Biochemist: The target is a flavodoxin from Faecalibacillus, possibly one domain of it: MLIYFSQTGNTQLLAQAIKKNVENSDIIYVGFWTDKGNASKEALDYLKTLHHQKIFLFGTAGFGKSDNYFKKIIDKVKESIDESNEVIGSFMCQGKMPETVLQRYLKLKEGNHAPDNINLLIDNYYEALKHPNNDDIENLKKAIA

The starting design is a 63-residue minibinder: QRRFRGASAMERFEALMEYMFKPGFMEYEEFMFLMEQAGFSEEEMDRLEAQYERMLEEAEKAQ

Co-folded model of the target and the binder:
Amino acid sequence: MLIYFSQTGNTQLLAQAIKKNVENSDIIYVGFWTDKGNASKEALDYLKTLHHQKIFLFGTAGFGKSDNYFKKIIDKVKESIDESNEVIGSFMCQGKMPETVLQRYLKLKEGNHAPDNINLLIDNYYEALKHPNNDDIENLKKAIA
Amino acid sequence: QRRFRGASAMERFEALMEYMFKPGFMEYEEFMFLMEQAGFSEEEMDRLEAQYERMLEEAEKAQ
């Protein structure tokens, strides 16, 4: 079974790519977007209703180039999953951030003297625009196989 | 070298967080990204994350 929670289409793109592979599975594939280091409230509320299931988690975040940060997000989401369930796997990739995030960074850059750290955030915004991509989809398909 | 300067680096990052955290400019994801870019150890990241959580809680109570 496939269910996903998507704000701006990033997680929807991943879910659509795997739909035919997983829609008839007894595994519950739960897709989420990341809000403040966790899944959205709607995704967490859904996960809290699950009992005695096999669950695969997949998600998107605007930040995260390392497995460490992605692992922290997955660990946080698992806190909303009852112990009767088995989380059999997970996948995370970057996803596009709204233009309003860039506009906030540009405004901060105009009004302060912290160019190196603001430039790192701006660079990440543009890197995130490249995701989810075909490599992300291929890696997700490998993780569910 | 790859890991920089230890406690003085921590103090400079903490000062930067207070500057950027003014009225909630720094989101959790931005904080985590900047700590990773600074190259803090896992133990240092855990310490800074706990400090961020306390600062966020204090900011929310002040509103």

What is the site like?

Structural biologist: Target Phe63, Leu120 and Leu121 form a hydrophobic patch, bordered by the positive Lys36, Lys72 and Arg104. The binder's second helix covers it with Phe33 and Leu34, flanked by glutamates. All structures and binding effects here are computed estimates, with no experimental test behind them.

Biochemist: Each variant edits the best design so far and is compared with it. What do E30W and F33S do?

Structural biologist: Binder Glu30 forms a salt bridge with target Arg104 and a hydrogen bond with Tyr105, while binder Phe33 covers the hydrophobic patch. The pair is predicted to weaken binding. No reliable pose emerges, but serine probably leaves the patch exposed, and tryptophan may crowd it.

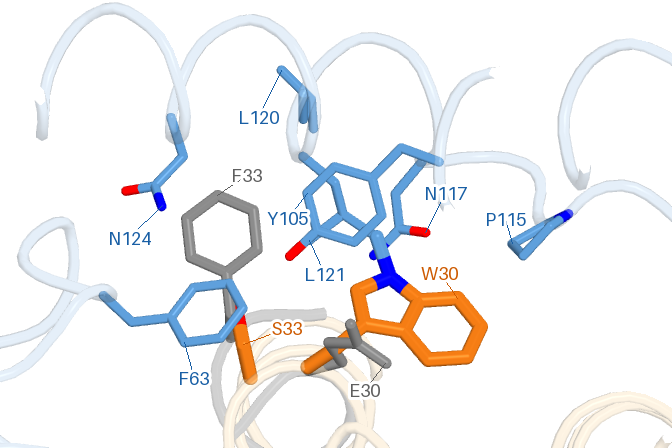
E30W and F33S, with old side chains gray, new ones orange, and target residues including Phe63, Tyr105 and Leu121 blue. In every panel, a dashed line is a polar contact in that particular model; only those that persist from model to model count as bonds in the text.

Biochemist: What about F25Y with L34R?

Structural biologist: Binder Phe25 touches target Leu108, and its backbone hydrogen-bonds to target Arg104. Binder Leu34 rests against target Asn117, Leu120 and Leu121. This variant scores below the start. Its placement is uncertain, though a charged arginine plausibly suits those leucines poorly.

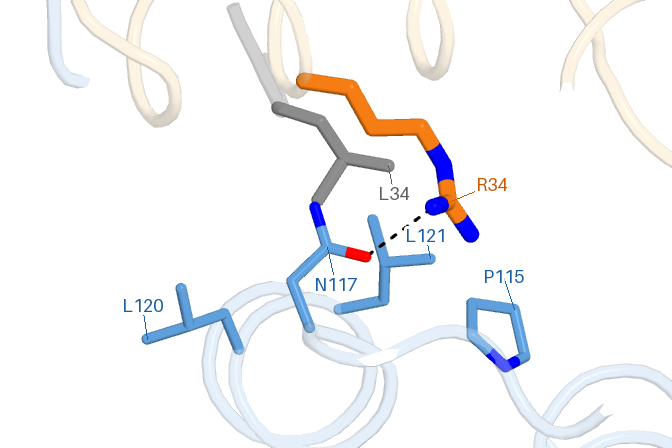
L34R beside target Asn117, Leu120 and Leu121.

Biochemist: And F33I with L34N?

Structural biologist: Both original residues contact target Leu120 and Leu121. The calculation disfavors the pair. Without a dependable pose, I can only infer that a smaller side chain and a polar amide cover the patch less well.

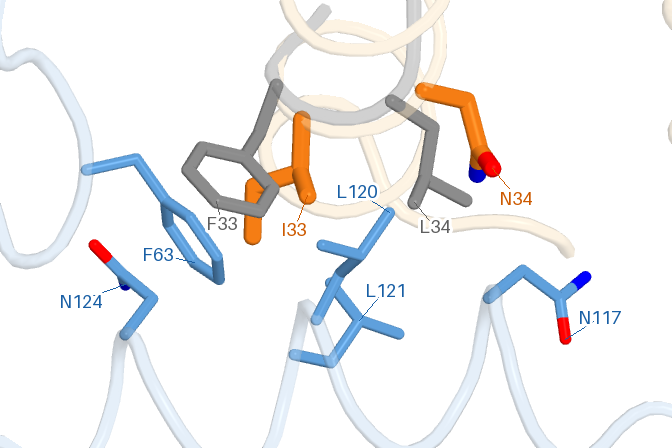
F33I and L34N laid onto the earlier pose, near target Phe63, Leu120 and Leu121.

Biochemist: What happens with Y19R and E30I?

Structural biologist: Binder Tyr19 only grazes target His113, while binder Glu30 pairs with target Arg104. A weaker binder is expected. The pose is unresolved, but both edits make the binder more positive, which may be unwelcome at a positively bordered site.

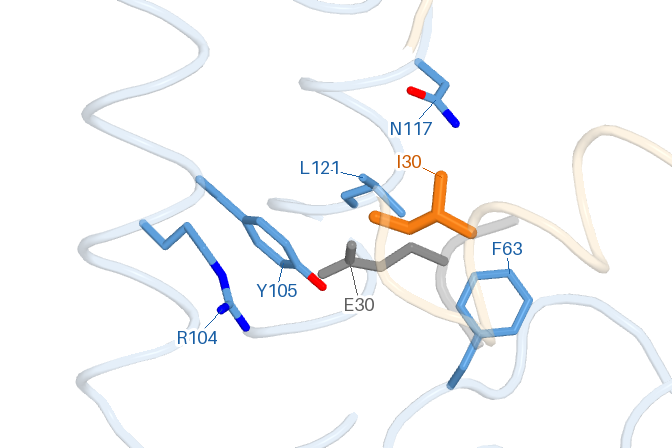
E30I near target Phe63, Arg104 and Tyr105.

Biochemist: How about F4Y and P23Y?

Structural biologist: Neither Phe4, in a binder loop, nor Pro23, in its first helix, has a steady target contact. The edits are predicted to strengthen binding greatly, and both carry forward. Tyr4 still has no steady partner, and Tyr23 just brushes target Leu108. Elsewhere, binder Leu16 gains target Pro115 and Ile118, and binder Arg12 gains a backbone hydrogen bond to target Asn117. Replacing proline may let the first helix settle against the target, although neither edit is isolated.

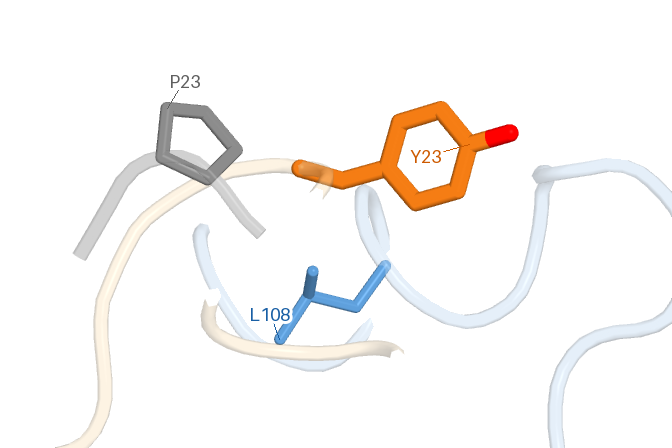
P23Y near target Leu108, with the old binder laid onto the new pose.

Biochemist: From there, what do F13K and Y23F do?

Structural biologist: Binder Phe13 and Tyr23 lightly touch target Asn117 and Leu108, respectively. The variant scores far below the best design so far. Lys13 has no steady contact, Phe23 meets target His113, and binder Leu16 loses target Pro115 and Asn117. Perhaps these peripheral positions help seat the first helix.

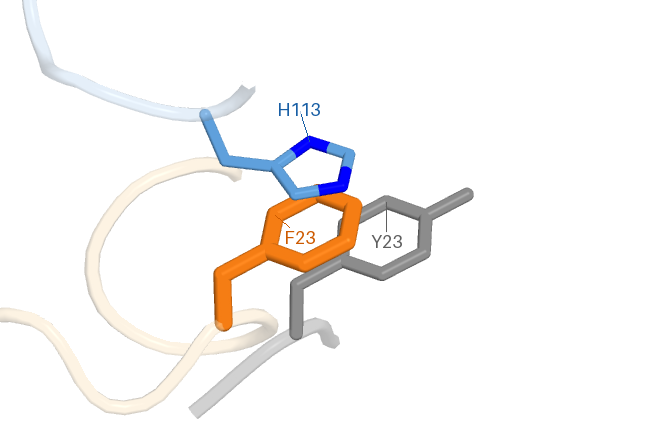
Y23F near target His113, with the old binder laid onto the new pose.

Biochemist: And F25Y with M35V?

Structural biologist: Binder Phe25 now lies against target Arg104, retaining its backbone hydrogen bond, while binder Met35 has no consistent target partner. Predicted binding is about unchanged, so neither edit is kept. Tyr25 adds a hydrogen bond to that arginine, perhaps merely replacing one to water, and Val35 stays out of contact.

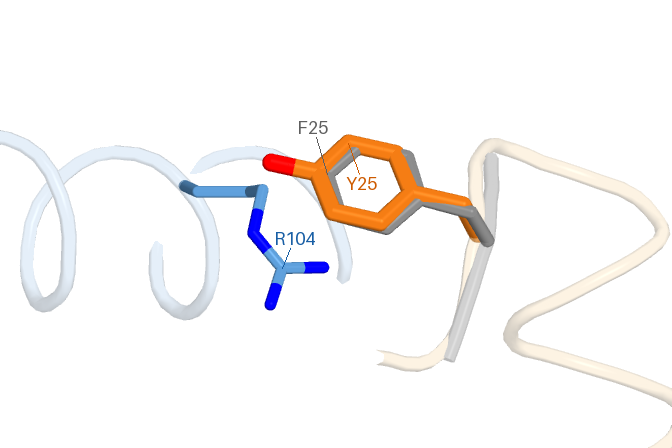
F25Y beside target Arg104.

Biochemist: What about F25L and E30P?

Structural biologist: Both original residues engage target Arg104. The complex is predicted to be strongly destabilized. Leu25 reaches target Tyr105, Leu108 and Leu121, but Pro30 retains only target Phe63. Proline lacks a backbone amide hydrogen and may distort the second helix.

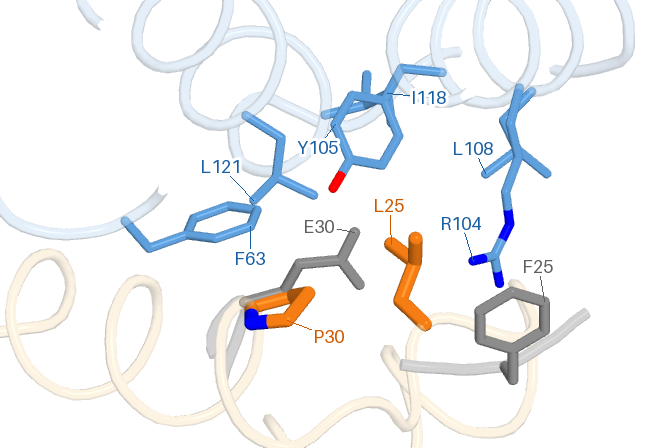
E30P and F25L among target Phe63, Arg104, Tyr105 and Leu108.

Biochemist: How do Y19I and E30D fare?

Structural biologist: Binder Tyr19 now nestles against target Leu108, Ala114, Pro115 and Ile118, hydrogen-bonding to the Leu108 backbone. Binder Glu30 still holds target Arg104 and Tyr105. The pair is heavily disfavored by the calculation. No trustworthy pose results, but isoleucine may lack the ring's reach, and aspartate may misplace the charge.

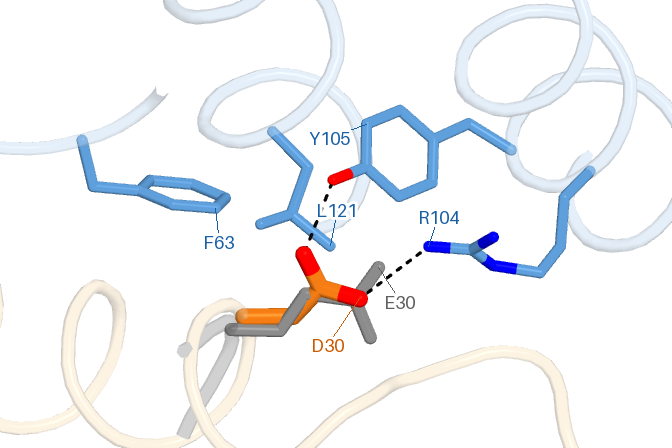
E30D near target Arg104 and Tyr105.

Biochemist: What of E29M with E36H?

Structural biologist: Binder Glu29 hydrogen-bonds to the backbone of target Lys36 and Gly37, close to the like-charged Asp35. Binder Glu36 forms a salt bridge with target Lys72. The edits are predicted to weaken binding. Met29 contacts target Gly37, Phe63 and Ile73, and His36 keeps target Tyr69. The lost polar interactions may outweigh any relief from repulsion.

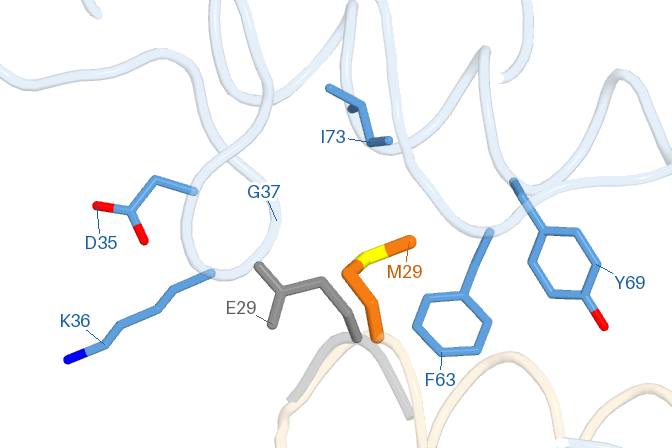
E29M near target Asp35, Lys36, Gly37 and Phe63.

Biochemist: And Y19F with E29D?

Structural biologist: Both original side chains hydrogen-bond to the target backbone, Tyr19 at Leu108 and Glu29 at Lys36 and Gly37. The variant scores about level and is not kept. Phe19 still lies against target Leu108 and Pro115, while Asp29 hydrogen-bonds to target Gly37 and Tyr69. Keeping a ring and a carboxylate seems sufficient.

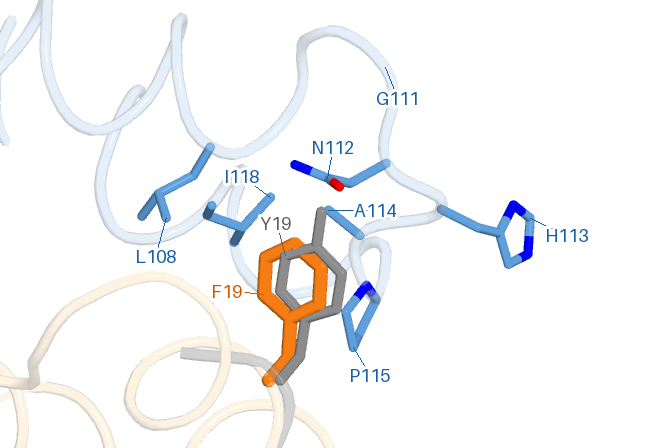
Y19F beside target Leu108, Asn112, Ala114 and Pro115.

Biochemist: What do F13E and E30D give?

Structural biologist: Binder Phe13 skims target Asn117, and binder Glu30 bridges to target Arg104. A much weaker binder is expected. It cannot be placed reliably, so contacts offer no explanation. Aspartate's low helix propensity could matter, but E30D again has a companion edit.

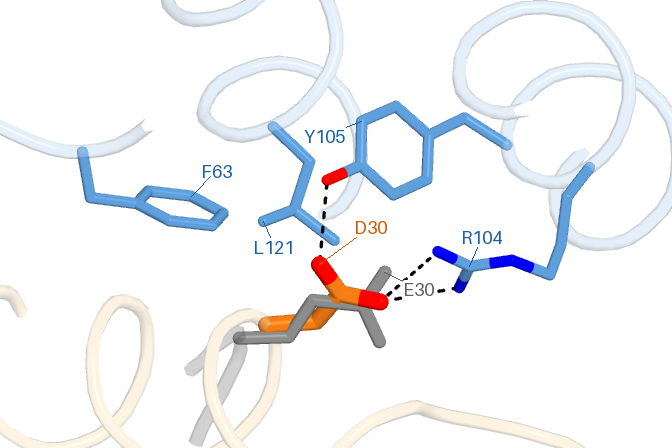
E30D among target Phe63, Arg104, Tyr105 and Leu121.

Biochemist: How about Y28F and F33Y?

Structural biologist: Binder Tyr28 leans on target Lys36 and Gly37, while binder Phe33 covers the hydrophobic patch. The calculation strongly disfavors this variant. One hydroxyl is removed and another added, and with no settled pose, it is unclear which matters.

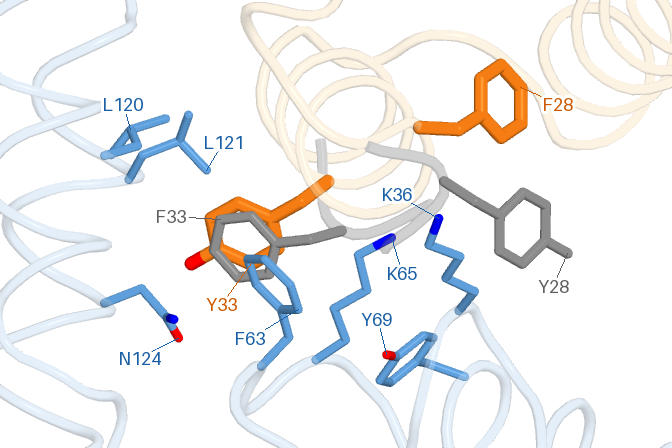
F33Y and Y28F near target Lys36, Phe63, Leu120 and Leu121.

Biochemist: And Y23L with F25A?

Structural biologist: Binder Tyr23 brushes target Leu108, and binder Phe25 engages target Arg104. The pair scores below the best design so far. Leu23 settles against that leucine, but Ala25 hardly reaches the arginine and loses the backbone hydrogen bond. A large side chain may help position this binder loop.

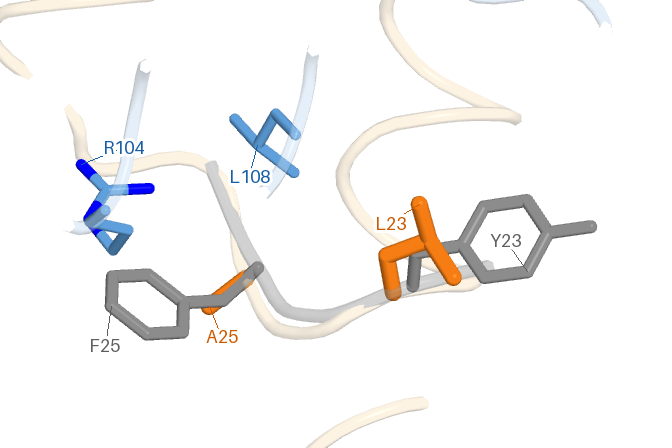
F25A and Y23L beside target Arg104 and Leu108.

Biochemist: What happens with L16S and E36D?

Structural biologist: Binder Leu16 contacts target Pro115, Asn117 and Ile118. Binder Glu36 touches target Tyr69 and pairs with Lys72. The edits are predicted to stabilize the complex, and both carry forward. Ser16 hydrogen-bonds to target Asn117, Asp36 to target Ser66, and binder Tyr19 now also to the backbone of target Gly111. Short polar side chains may fit these edges more closely, though the credit cannot be divided.

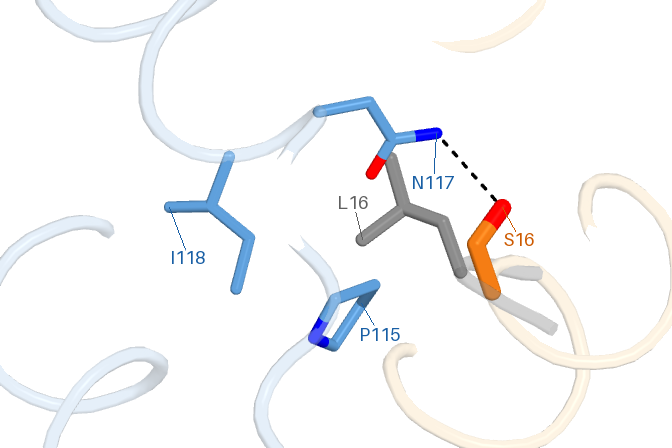
L16S beside target Pro115, Asn117 and Ile118.

Biochemist: What about E29Q and L34V?

Structural biologist: Binder Glu29 hydrogen-bonds to the backbone of target Lys36, and binder Leu34 contacts target Asn117, Leu120 and Leu121. Binding is predicted to weaken sharply. Gln29 touches target Phe63 and Tyr69 without that hydrogen bond, and the shorter Val34 misses target Leu120. Either loss could contribute.

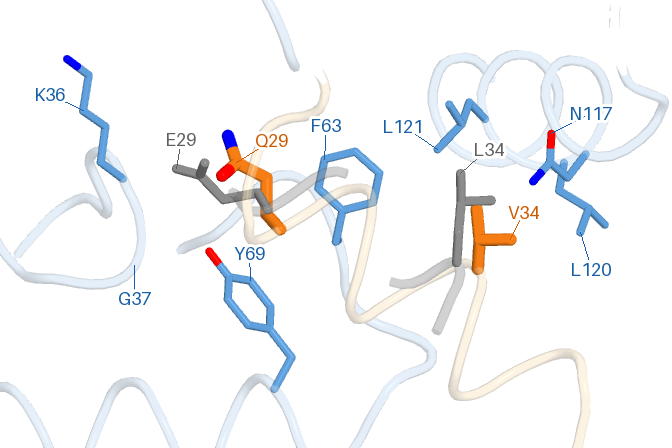
E29Q and L34V near target Lys36, Phe63, Leu120 and Leu121.

Biochemist: And E29V with L34K?

Structural biologist: The original residues hold that same backbone and leucine pair on the target. This variant scores far below the best design so far. Its pose is uncertain, but valine's side chain cannot hydrogen-bond, and lysine would bring charge to a nonpolar surface.

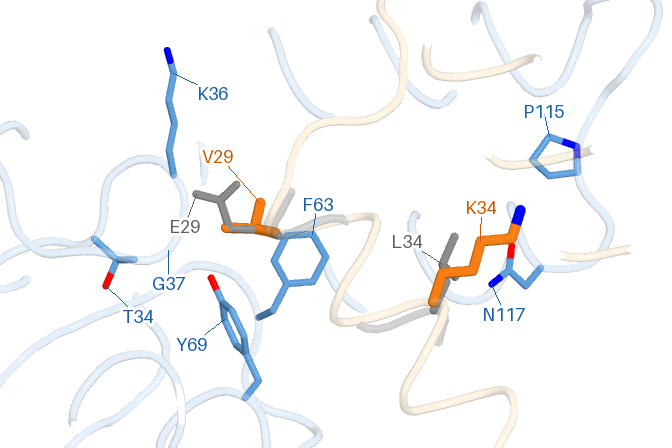
E29V and L34K near target Lys36, Gly37, Phe63 and Asn117.

Biochemist: What do E30A and L56K do?

Structural biologist: Binder Glu30 engages target Arg104, Tyr105, Phe63 and Leu121, while Leu56, in the binder's third helix, has no steady contact. The calculation shows little preference, so neither edit is kept. Ala30 retains target Phe63 and Leu121, Lys56 stays uninvolved, and binder Glu27 leaves target Lys36 for Arg104 and Tyr105. That neighboring glutamate probably compensates.

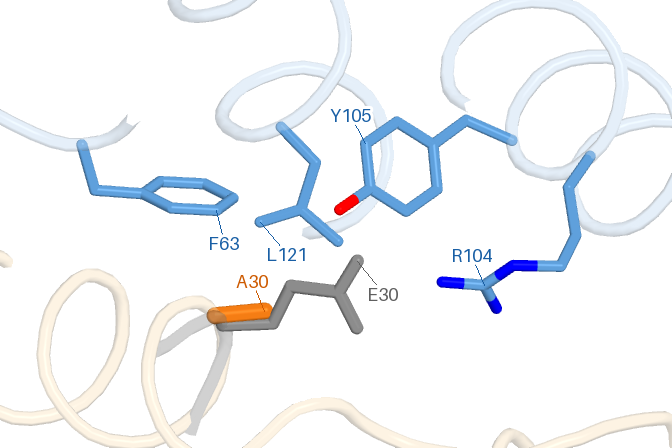
E30A among target Phe63, Arg104, Tyr105 and Leu121.

Biochemist: How do E29D and F33Y fare?

Structural biologist: Binder Glu29 holds the backbone of target Lys36, and binder Phe33 covers the patch. Predicted binding stays about the same, and the edits are not kept. Asp29 touches target Phe63 and Tyr69 without the backbone hydrogen bond, so that bond seems dispensable. Tyr33 keeps target Phe63, Leu120 and Asn124. Tyrosine's earlier poor showing may therefore reflect Y28F or the different surrounding sequence.

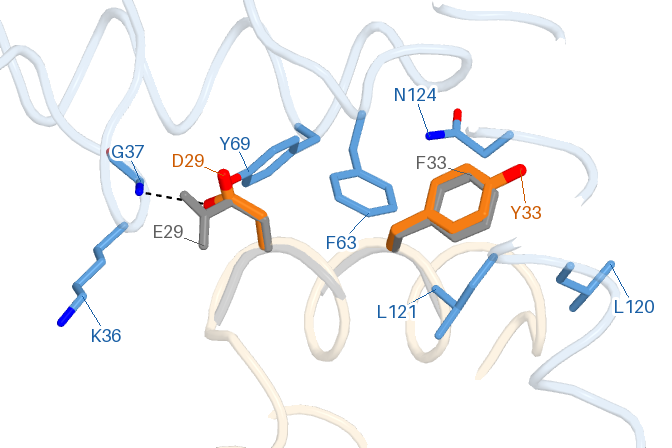
F33Y and E29D near target Phe63, Tyr69, Leu120 and Asn124.

Biochemist: Which design comes out best overall?

Structural biologist: The one carrying F4Y, L16S, P23Y and E36D. It has a confidently modeled interface and is expected to be a far stronger binder than the start: QRRYRGASAMERFEASMEYMFKYGFMEYEEFMFLMDQAGFSEEEMDRLEAQYERMLEEAEKAQ

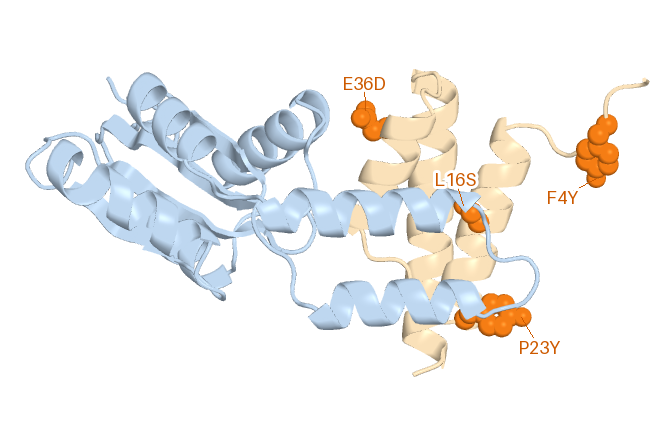
The final complex, with the target pale blue, the binder pale orange, and side chains that differ from the start as orange spheres.

Biochemist: So what does this target want from a binder?

Structural biologist: The predictions favor a helix covering target Phe63, Leu120 and Leu121, with an aromatic ring at binder position 33 and leucine at 34. They favor an acidic residue at binder position 29, and a glutamate reaching target Arg104 and Tyr105 from binder position 30, or apparently from 27.

Around that core, they favor rings at binder positions 19 and 25, tyrosine at 23 and retained at 28, and short hydrogen-bonding side chains at 16 and 36. Because the edits come in pairs, these individual preferences are inferences. The calculation disfavors variants with charge at binder position 13, smaller side chains at 33, polar or shorter ones at 34, no acid at 29, or proline, aspartate or bulky hydrophobic residues at 30.